Target, a Crinkler effector protein N-terminal domain-containing protein from Peronosporaceae: MVKLFCAIVGVAGSAFSVRVDESDSVDDLKKAIKEEKMYLFPADKLQLFLAKKDEGRGAWLTEADVNNGVKDTDGLTPLDVAGAPLNLVDLSAEDVRFRVTKEDIMAKKTPVHVLVVVPEGAVGSASETSKMDQVVQEVHEIGMSTQR

Starting antibody Fv, numbered sequentially along each chain: VH: DVQLQESGPSLVKPSQTLSLTCSVTGDSDYPFLWSWIRKFPGNRLEYMGYVNESGNALYNPSLKSRISITRDTSKNQYYLDLNSVTTEDTATYYCANRPLEYWGQGTLVTVSA VL: DIVLTQSPATLSVTPGNSVSLSCRASQSISSSLHWYQQKSHESPRLLIKAVSTRASGIPSRFSGSGSGTDFTLSINSVETEDFGMYFCQQDYGRPYTFGGGTKLEIK

Here is the predicted structure of the unmutated complex.
Amino acid sequence: MVKLFCAIVGVAGSAFSVRVDESDSVDDLKKAIKEEKMYLFPADKLQLFLAKKDEGRGAWLTEADVNNGVKDTDGLTPLDVAGAPLNLVDLSAEDVRFRVTKEDIMAKKTPVHVLVVVPEGAVGSASETSKMDQVVQEVHEIGMSTQR
Amino acid sequence: DVQLQESGPSLVKPSQTLSLTCSVTGDSDYPFLWSWIRKFPGNRLEYMGYVNESGNALYNPSLKSRISITRDTSKNQYYLDLNSVTTEDTATYYCANRPLEYWGQGTLVTVSA
Amino acid sequence: DIVLTQSPATLSVTPGNSVSLSCRASQSISSSLHWYQQKSHESPRLLIKAVSTRASGIPSRFSGSGSGTDFTLSINSVETEDFGMYFCQQDYGRPYTFGGGTKLEIK
Repeated sequence: MVKLFCAIVGVAGSAFSVRVDESDSVDDLKKAIKEEKMYLFPADKLQLFLAKKDEGRGAWLTEADVNNGVKDTDGLTPLDVAGAPLNLVDLSAEDVRFRVTKEDIMAKKTPVHVLVVVPEGAVGSASETSKMDQVVQEVHEIGMSTQR
Repeated sequence: DVQLQESGPSLVKPSQTLSLTCSVTGDSDYPFLWSWIRKFPGNRLEYMGYVNESGNALYNPSLKSRISITRDTSKNQYYLDLNSVTTEDTATYYCANRPLEYWGQGTLVTVSA
Repeated sequence: DIVLTQSPATLSVTPGNSVSLSCRASQSISSSLHWYQQKSHESPRLLIKAVSTRASGIPSRFSGSGSGTDFTLSINSVETEDFGMYFCQQDYGRPYTFGGGTKLEIK
């Protein structure tokens, strides 16, 4: 069991976590993300990237990077093989183990492991919504069209 | 290993609220998305909804106005409340994790006057 | 709702023979199709995840195939312990739904 920190590309302050088994597939991770974020679209519409600089050779992105707004996925490795086990794509329990100090935690230098690209239009309008408003919007969209 | 146990009343009167508890024991690091499923007489299964790690729930639209799924992570307990029950809510109720790999043993709830 | 139609409703088989159980979705669900077994007085048991991946502890005589709308569970050389109900389930669209089941019984 591993805890993966995720963030949404283009959305500042979007960090969140999911728990998965390291032998689960990339497809399983997409479903865990969909269920945590309560997205109504199918999980296979998510695009995931390993949030590790220099195409996996560098450092993890940090919570501070996400708070400043990550705009794109340049230099990141895509997680595009749906059946690939997470422990074979640099997301094993050992790969994601924290090695940060108390000072790093206070400065929000904790790692982000996965970047998520949400399908265009599925984020809705640029409006800010609470978790409760998001749930109401998602349920309403099942019943009828809305402009959110 | 994770073990799930449903508990609650086996008989509920029409118009009352059916309240069940799922108690989880074992490895606390296992996925925390928890589902409720029911099996009607005649072997029809219905997915009722889930509660995710953030404590947010998503429900089957057929139950939206009547259902609440909540949790208490300090007790490792997950709750189902189904309001305004009728005899058509008579079923065996299961709790299960995501992706429905571990299931409780089920509890039969009969709705009868 | 995404409807899963299982056929046949009942399948009678002599132990040792092979069978195939069908699940058809009312729309494409990609590979988001799972199979469960439920024996009398037991809880459902996950057999196959994501069309073709056997769950832990499931014998190799169980296999799954298909994609999109048409899915098959195959049981090679049925054993007496295999009799019971079989359900398919989708988690592609909301709400998640189950098929109506296939009863596998001794011929």

All structures and binding effects described here were predicted by a model, and none is an experimental measurement.

## Mutant 1: VH 54 and VL 49

The first mutant, VH S54D/VL K49M, came out far behind the starting design in the prediction, which left that design as the incumbent. VH S54, in CDR-H2, had hydrogen-bonded to target E36 through both its backbone and its side chain. VL K49, a framework residue, had formed a salt bridge with target D28. The mutant could not be placed reliably on the target. Aspartate would bring a negative charge up to E36, and methionine cannot pair with D28, so either edit could have been responsible.

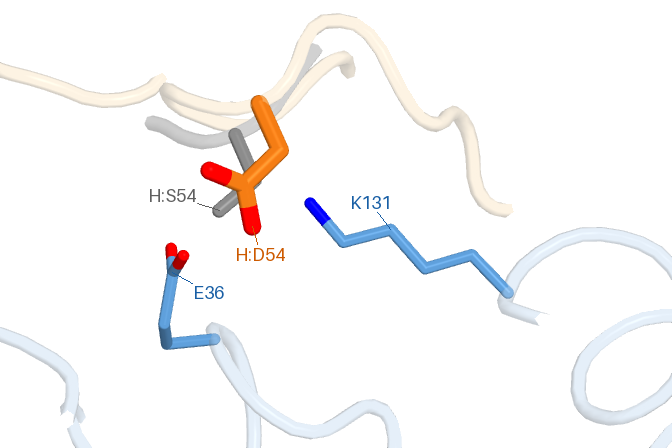
VH S54D laid onto the earlier pose near target E36 and K131, with the old side chain gray, the new one orange and target residues blue. Throughout, dashed lines are the polar contacts of just the one model drawn; the description keeps to bonds found in a majority of the models.

## Mutant 2: VH 52

With VH N52H, the antibody was much less likely to bind, by the model, and the edit was dropped. The CDR-H2 asparagine had hydrogen-bonded to the backbone of target E35 and E36, both in a helix, while resting against E36. No dependable pose emerged for the histidine. Its ring can also form hydrogen bonds, but it is bulkier and presents its polar atoms differently, which probably suited this close approach to the target backbone poorly.

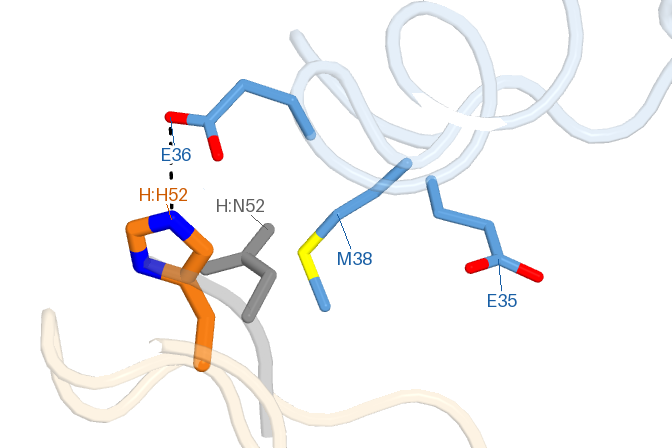
VH N52H with target E35, E36 and M38.

## Mutant 3: VL 30 and 92

VL S30F/Y92I fell far behind the incumbent in the prediction and was discarded. VL S30, in CDR-L1, had only grazed target D44. VL Y92, in CDR-L3, had lain against target P42 and made a backbone hydrogen bond to target K34. The model found no convincing arrangement for the mutant. Phenylalanine put a large nonpolar group near an acid, while isoleucine removed an aromatic ring, often a good partner for proline. Their effects could not be separated.

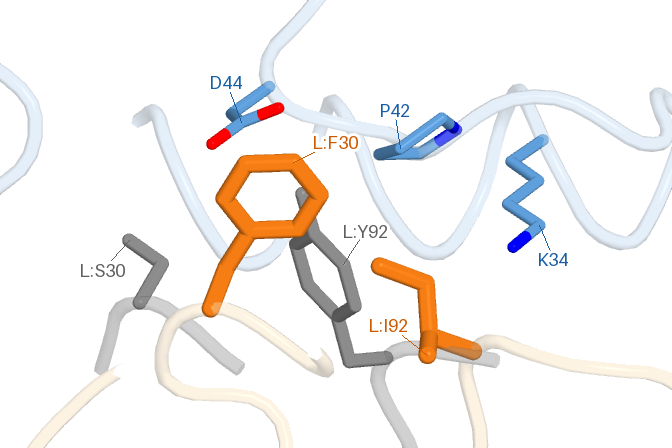
VL S30F/Y92I with target K34, P42 and D44.

## Mutant 4: VH 54 and VL 94

The model rated VH S54D/VL R94Y far less likely to bind, so the incumbent stood. VL R94, in CDR-L3, had hydrogen-bonded to the backbone of target Y39, although its positive charge lay close to that of target K34. Tyrosine would remove that repulsion but might forfeit the bond, and the mutant's pose was too uncertain to tell. This was the second large setback involving VH S54D. That cast suspicion on placing an acid beside target E36, though the edit had not been tested alone.

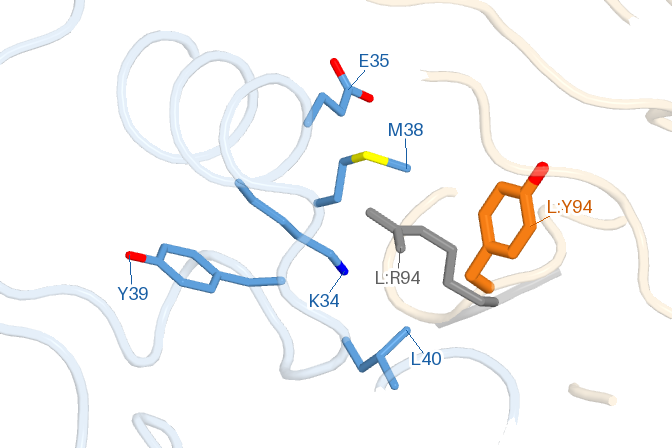
VL R94Y laid onto the earlier pose, with target K34, E35, M38, Y39 and L40.

## Mutant 5: VH 29 and 31

VH D29G/P31G finished about level with the incumbent in the prediction and was not adopted. In CDR-H1, VH D29 had brushed target M1 and VH P31 had leaned against it. Afterwards, G29 had no lasting contact and G31 only skimmed target M1 and R19. The pose moved, and VH F32 exchanged target R19 for A32. Since two side chains could be removed with little net effect, their contacts with the target's N-terminus seemed to contribute little.

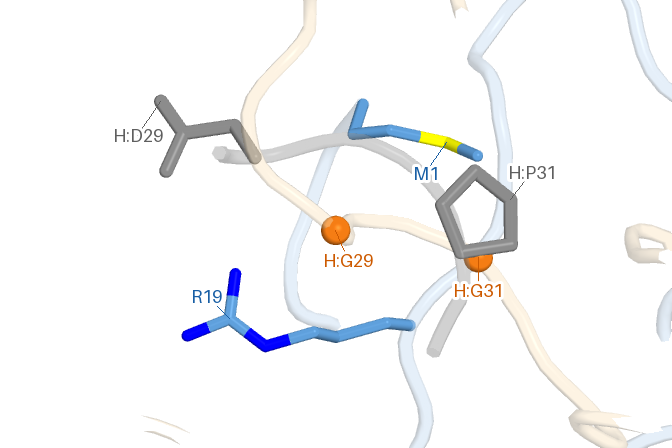
VH D29G/P31G with target M1 and R19.

## Mutant 6: VH 98 and VL 92

For VH R98Y/VL Y92K, the predicted likelihood of binding dropped sharply, and neither edit was kept. VH R98, in CDR-H3, had formed a salt bridge with target E35, whereas the tyrosine made no consistent contact. VL K92 gained a salt bridge with target D44 but lacked the former contacts with K34 and P42. As the pose shifted, VH F32 met target A32, and VH E53 settled against target E36 instead of R19. The new ion pair evidently did not make up for the losses, though the cost could not be assigned to one edit.

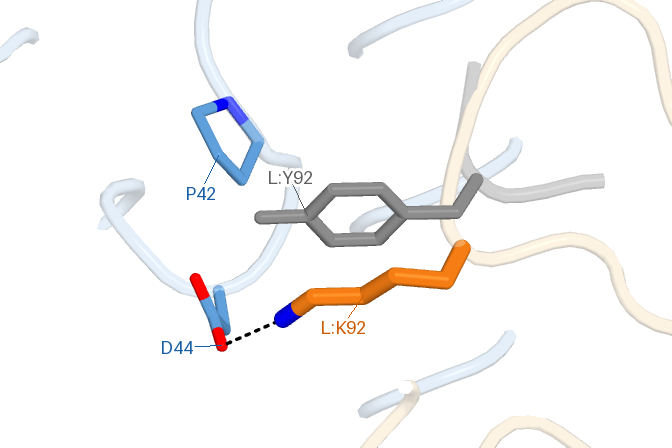
VL Y92K with target P42 and D44.

## Mutant 7: VL 94 and 96

VL R94Y/Y96K came out ahead in the prediction and became the incumbent. At VL 96, in CDR-L3, the tyrosine's hydrogen bond to target E35 gave way to a lysine salt bridge with the same residue. VL Y94 lay against target L40, giving up the bond to the Y39 backbone but also ending the like-charge encounter with K34. In the adjusted pose, VH R98 gained contact with target A32, and VH N52 lost its bond to the E35 backbone.

In effect, a positive charge had moved from beside a target lysine to beside a target glutamate. That plausibly explained the gain, although neither edit could claim it alone. R94Y was tolerated in this company, which added to the suspicion of VH S54D in mutant 4.

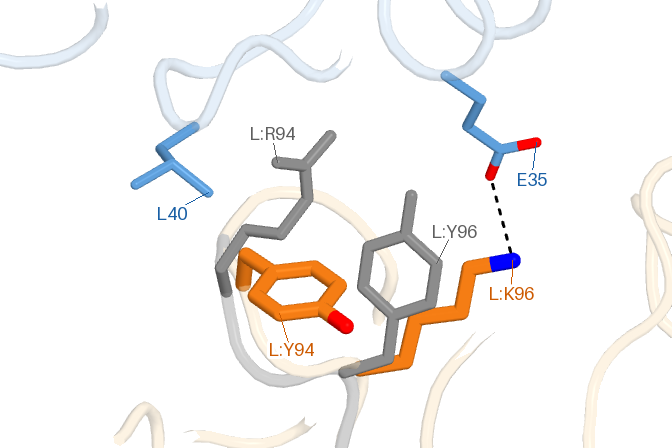
VL R94Y/Y96K with target E35 and L40, the old binder laid onto the new pose.

## Mutant 8: VH 50

VH Y50K made the new incumbent far less likely to bind, by the model, and was rejected. The CDR-H2 tyrosine had rested on target E35 and hydrogen-bonded to its backbone. With lysine, no trustworthy pose was obtained. Although the substitution resembled VL Y96K, this tyrosine had a different job, offering a broad surface and a hydroxyl placed to reach the main chain. A flexible lysine probably supplied neither, and E35 already had two positive partners in VH R98 and VL K96.

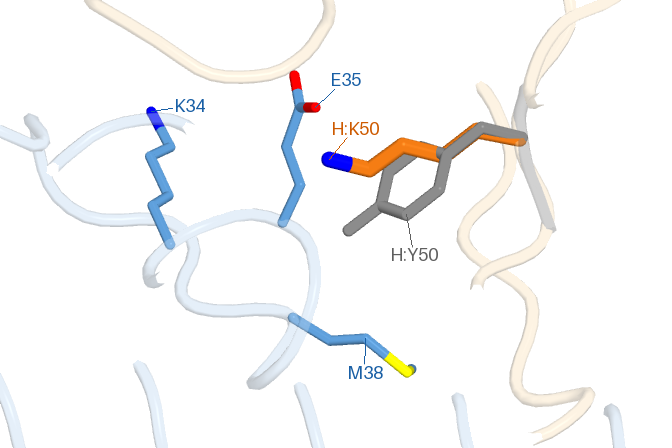
VH Y50K laid onto the earlier pose, with target K34, E35 and M38.

## Mutant 9: VH 53 and 58

The prediction put VH E53W/L58T well behind the incumbent, by a large margin, and the pair was set aside. VH E53, in CDR-H2, had lain along target R19, a strand residue, forming a salt bridge with it and a backbone hydrogen bond to target E36. VH L58 had made a nonpolar contact with target M38. The mutant's placement remained unresolved. Tryptophan removed the charge that matched R19 and added bulk, while threonine offered M38 less hydrophobic surface. Either or both may have mattered.

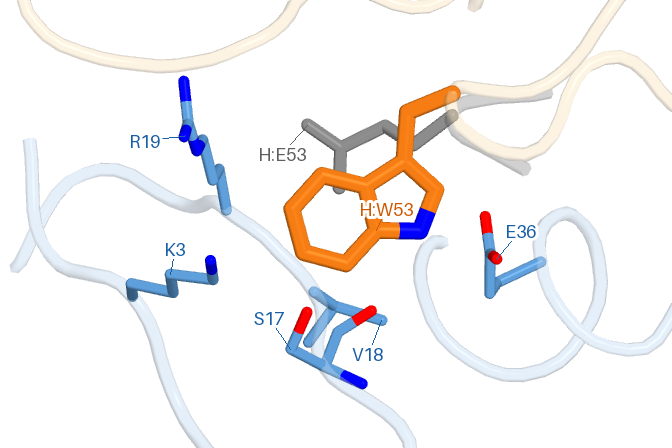
VH E53W laid onto the earlier pose, with target K3, S17, V18, R19 and E36.

## Mutant 10: VL 93

VL G93L was more likely to bind, by the model, and took over as the incumbent with VL R94Y/Y96K retained. The CDR-L3 glycine had made only glancing contact with target K34. Leucine reached target P42, joining VL Y92 against that loop residue. The pose shifted, and VL Y94 lost its contact with target L40. As this was a single edit, the gain belonged to it, most likely because a nonpolar side chain now covered part of the proline where glycine had offered nothing.

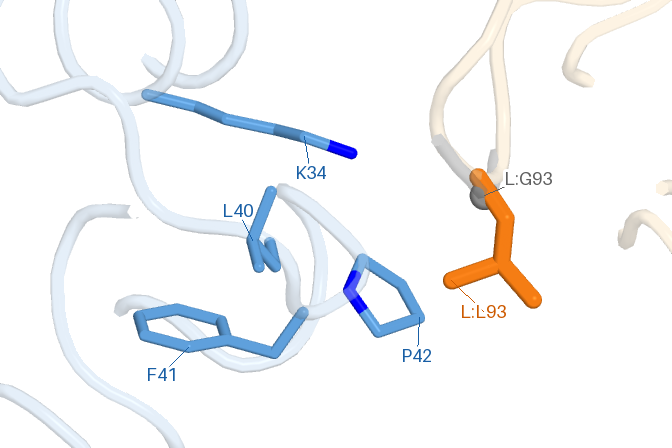
VL G93L with target K34, L40, F41 and P42.

## Mutant 11: VL 92

Next, VL Y92L came out behind in the prediction, so tyrosine stayed. Leucine preserved both the backbone hydrogen bond to target K34 and the contact with target P42. The pose nevertheless moved: VL S32, in CDR-L1, lost its hydrogen bond to target K31, while VH Y30 picked up target M1. The contacts at VL 92 itself did not explain the decline. The aromatic ring may have seated the light chain better, an idea consistent with the isoleucine and lysine mutants, although those carried second edits.

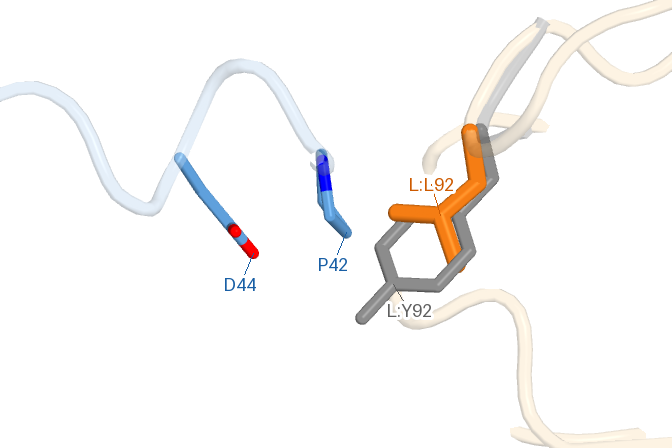
VL Y92L with target P42 and D44, the old binder laid onto the new pose.

## Mutant 12: VL 91

Carrying VL D91T, the antibody was far less likely to bind, by the model, and the incumbent was unchanged. The CDR-L3 aspartate had sat against target K31, a helix residue, and formed a salt bridge with it. Threonine scarcely reached the lysine, and the hydrogen bond from VL S32 to K31 disappeared too. VH R98 gained a contact with target M1. The aspartate probably both matched the charge of K31 and held it in place for the serine, which a neutral threonine could not do.

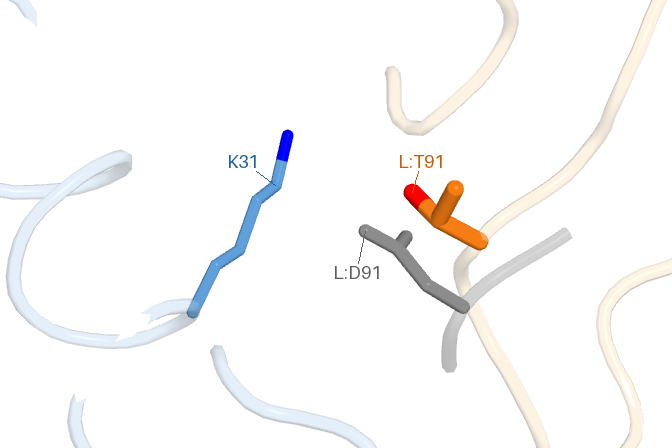
VL D91T with target K31.

## Mutant 13: VH 33

VH L33K was about as likely to bind as the incumbent, by the model, and was not carried forward. The CDR-H1 leucine had rested against target E35. Lysine touched target A32, E35 and E36, hydrogen-bonded to the A32 backbone and formed a salt bridge with E36. In the shifted pose, VH E53 also bonded to the backbone of target R19, and VH R98 met target D21 in a salt bridge. These additions did not explain the unchanged standing. Perhaps the cost of stripping water from charged groups offset them.

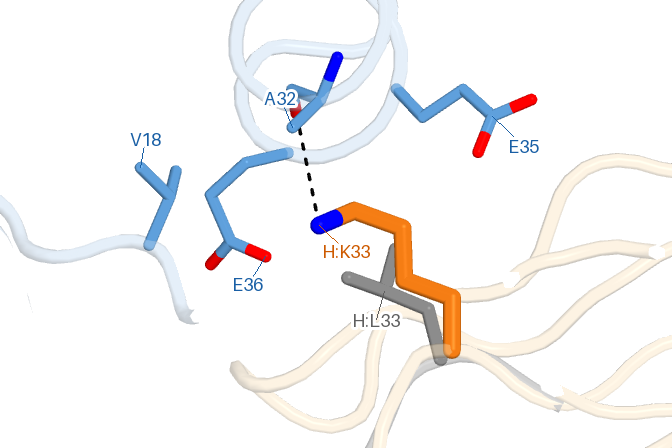
VH L33K with target V18, A32, E35 and E36, the old binder laid onto the new pose.

## Mutant 14: VH 31

The prediction hardly distinguished VH P31W from the incumbent, which kept its place. Proline had touched target M1, but tryptophan found no stable partner. The pose shifted so that VH Y30 met M1, and VH E53 no longer lay closely along target R19. With both glycine and tryptophan tolerated, VH 31 appeared to be a peripheral position where size mattered little.

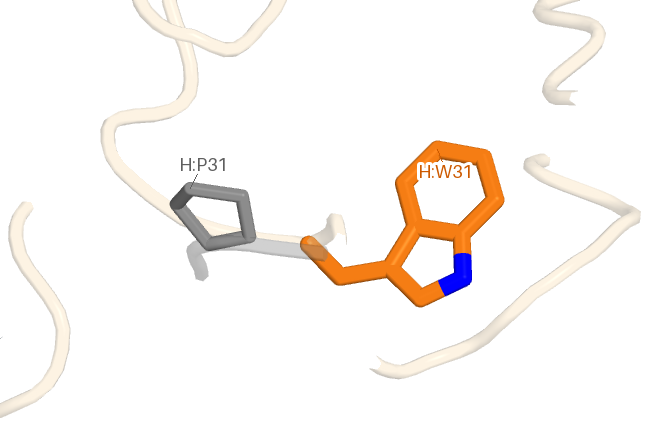
VH P31W, the old binder laid onto the new pose, with no target residue close enough to draw.

## Mutant 15: VH 32

VH F32L left the predicted likelihood of binding essentially unchanged and was not taken up. The CDR-H1 phenylalanine had lain against target R19, whereas leucine, in a shifted pose, had no persistent target contact. Aromatic rings can associate favorably with arginine, but this pairing seemed dispensable, as mutant 5 had also suggested.

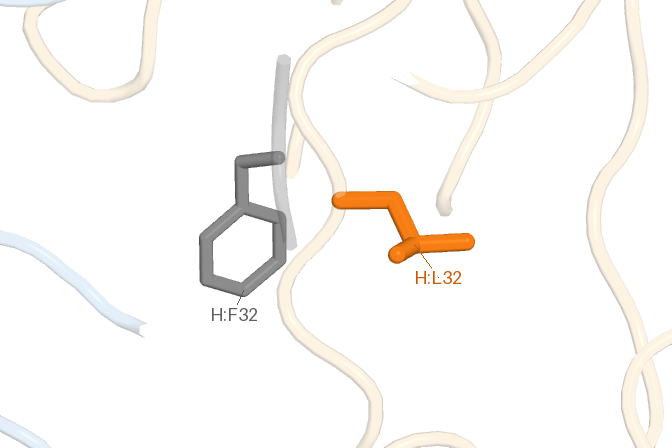
VH F32L, the old binder laid onto the new pose, with no target residue near enough to show.

## The final design and the target's preferences

The best design overall was mutant 10, which combined VL G93L/R94Y/Y96K with the original VH. It came out ahead of the starting design in the prediction, and its interface was modelled with confidence.

Final sequence: VH: DVQLQESGPSLVKPSQTLSLTCSVTGDSDYPFLWSWIRKFPGNRLEYMGYVNESGNALYNPSLKSRISITRDTSKNQYYLDLNSVTTEDTATYYCANRPLEYWGQGTLVTVSA VL: DIVLTQSPATLSVTPGNSVSLSCRASQSISSSLHWYQQKSHESPRLLIKAVSTRASGIPSRFSGSGSGTDFTLSINSVETEDFGMYFCQQDYLYPKTFGGGTKLEIK

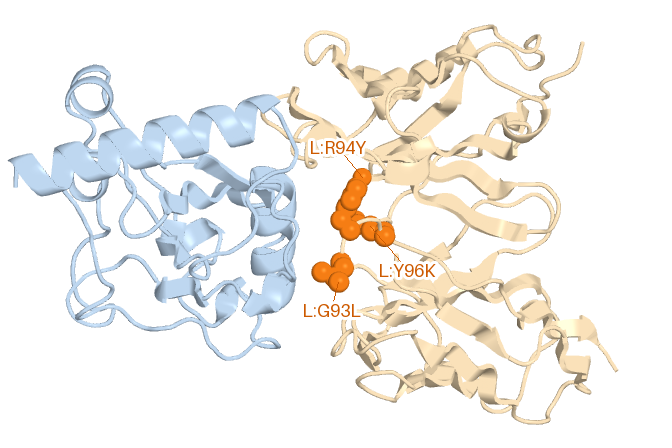
The whole final complex, with the target pale blue, the binder pale orange and the side chains that differ from the start as orange spheres.

The predictions favored a binder that met the target's K31 to E36 helical stretch with well-placed opposite charges. Target K31 called for an acid at VL 91, supported by VL S32. Target E35 was paired with basic side chains at VH 98 and VL 96, while the helix backbone was best served by tyrosine at VH 50 and a compact amide at VH 52. On the neighboring loop, target P42 favored an aromatic ring at VL 92 and leucine over glycine at VL 93. VL Y94 had no direct contact in the final interface, so any benefit may have come from removing a positive charge near target K34.

Other preferences rested only on paired edits and were less certain: a neutral hydroxyl at VH 54 for target E36, an acid at VH 53 for R19, a hydrophobic side chain at VH 58 for M38, and a base at VL 49 for D28. The CDR-H1 positions tested, VH 29 and 31 to 33, accepted change without predicted gain. On the whole, the predictions argued against placing like charges together, giving up established salt bridges, and replacing the side chains that bonded to the helix backbone, even with a residue whose charge looked complementary.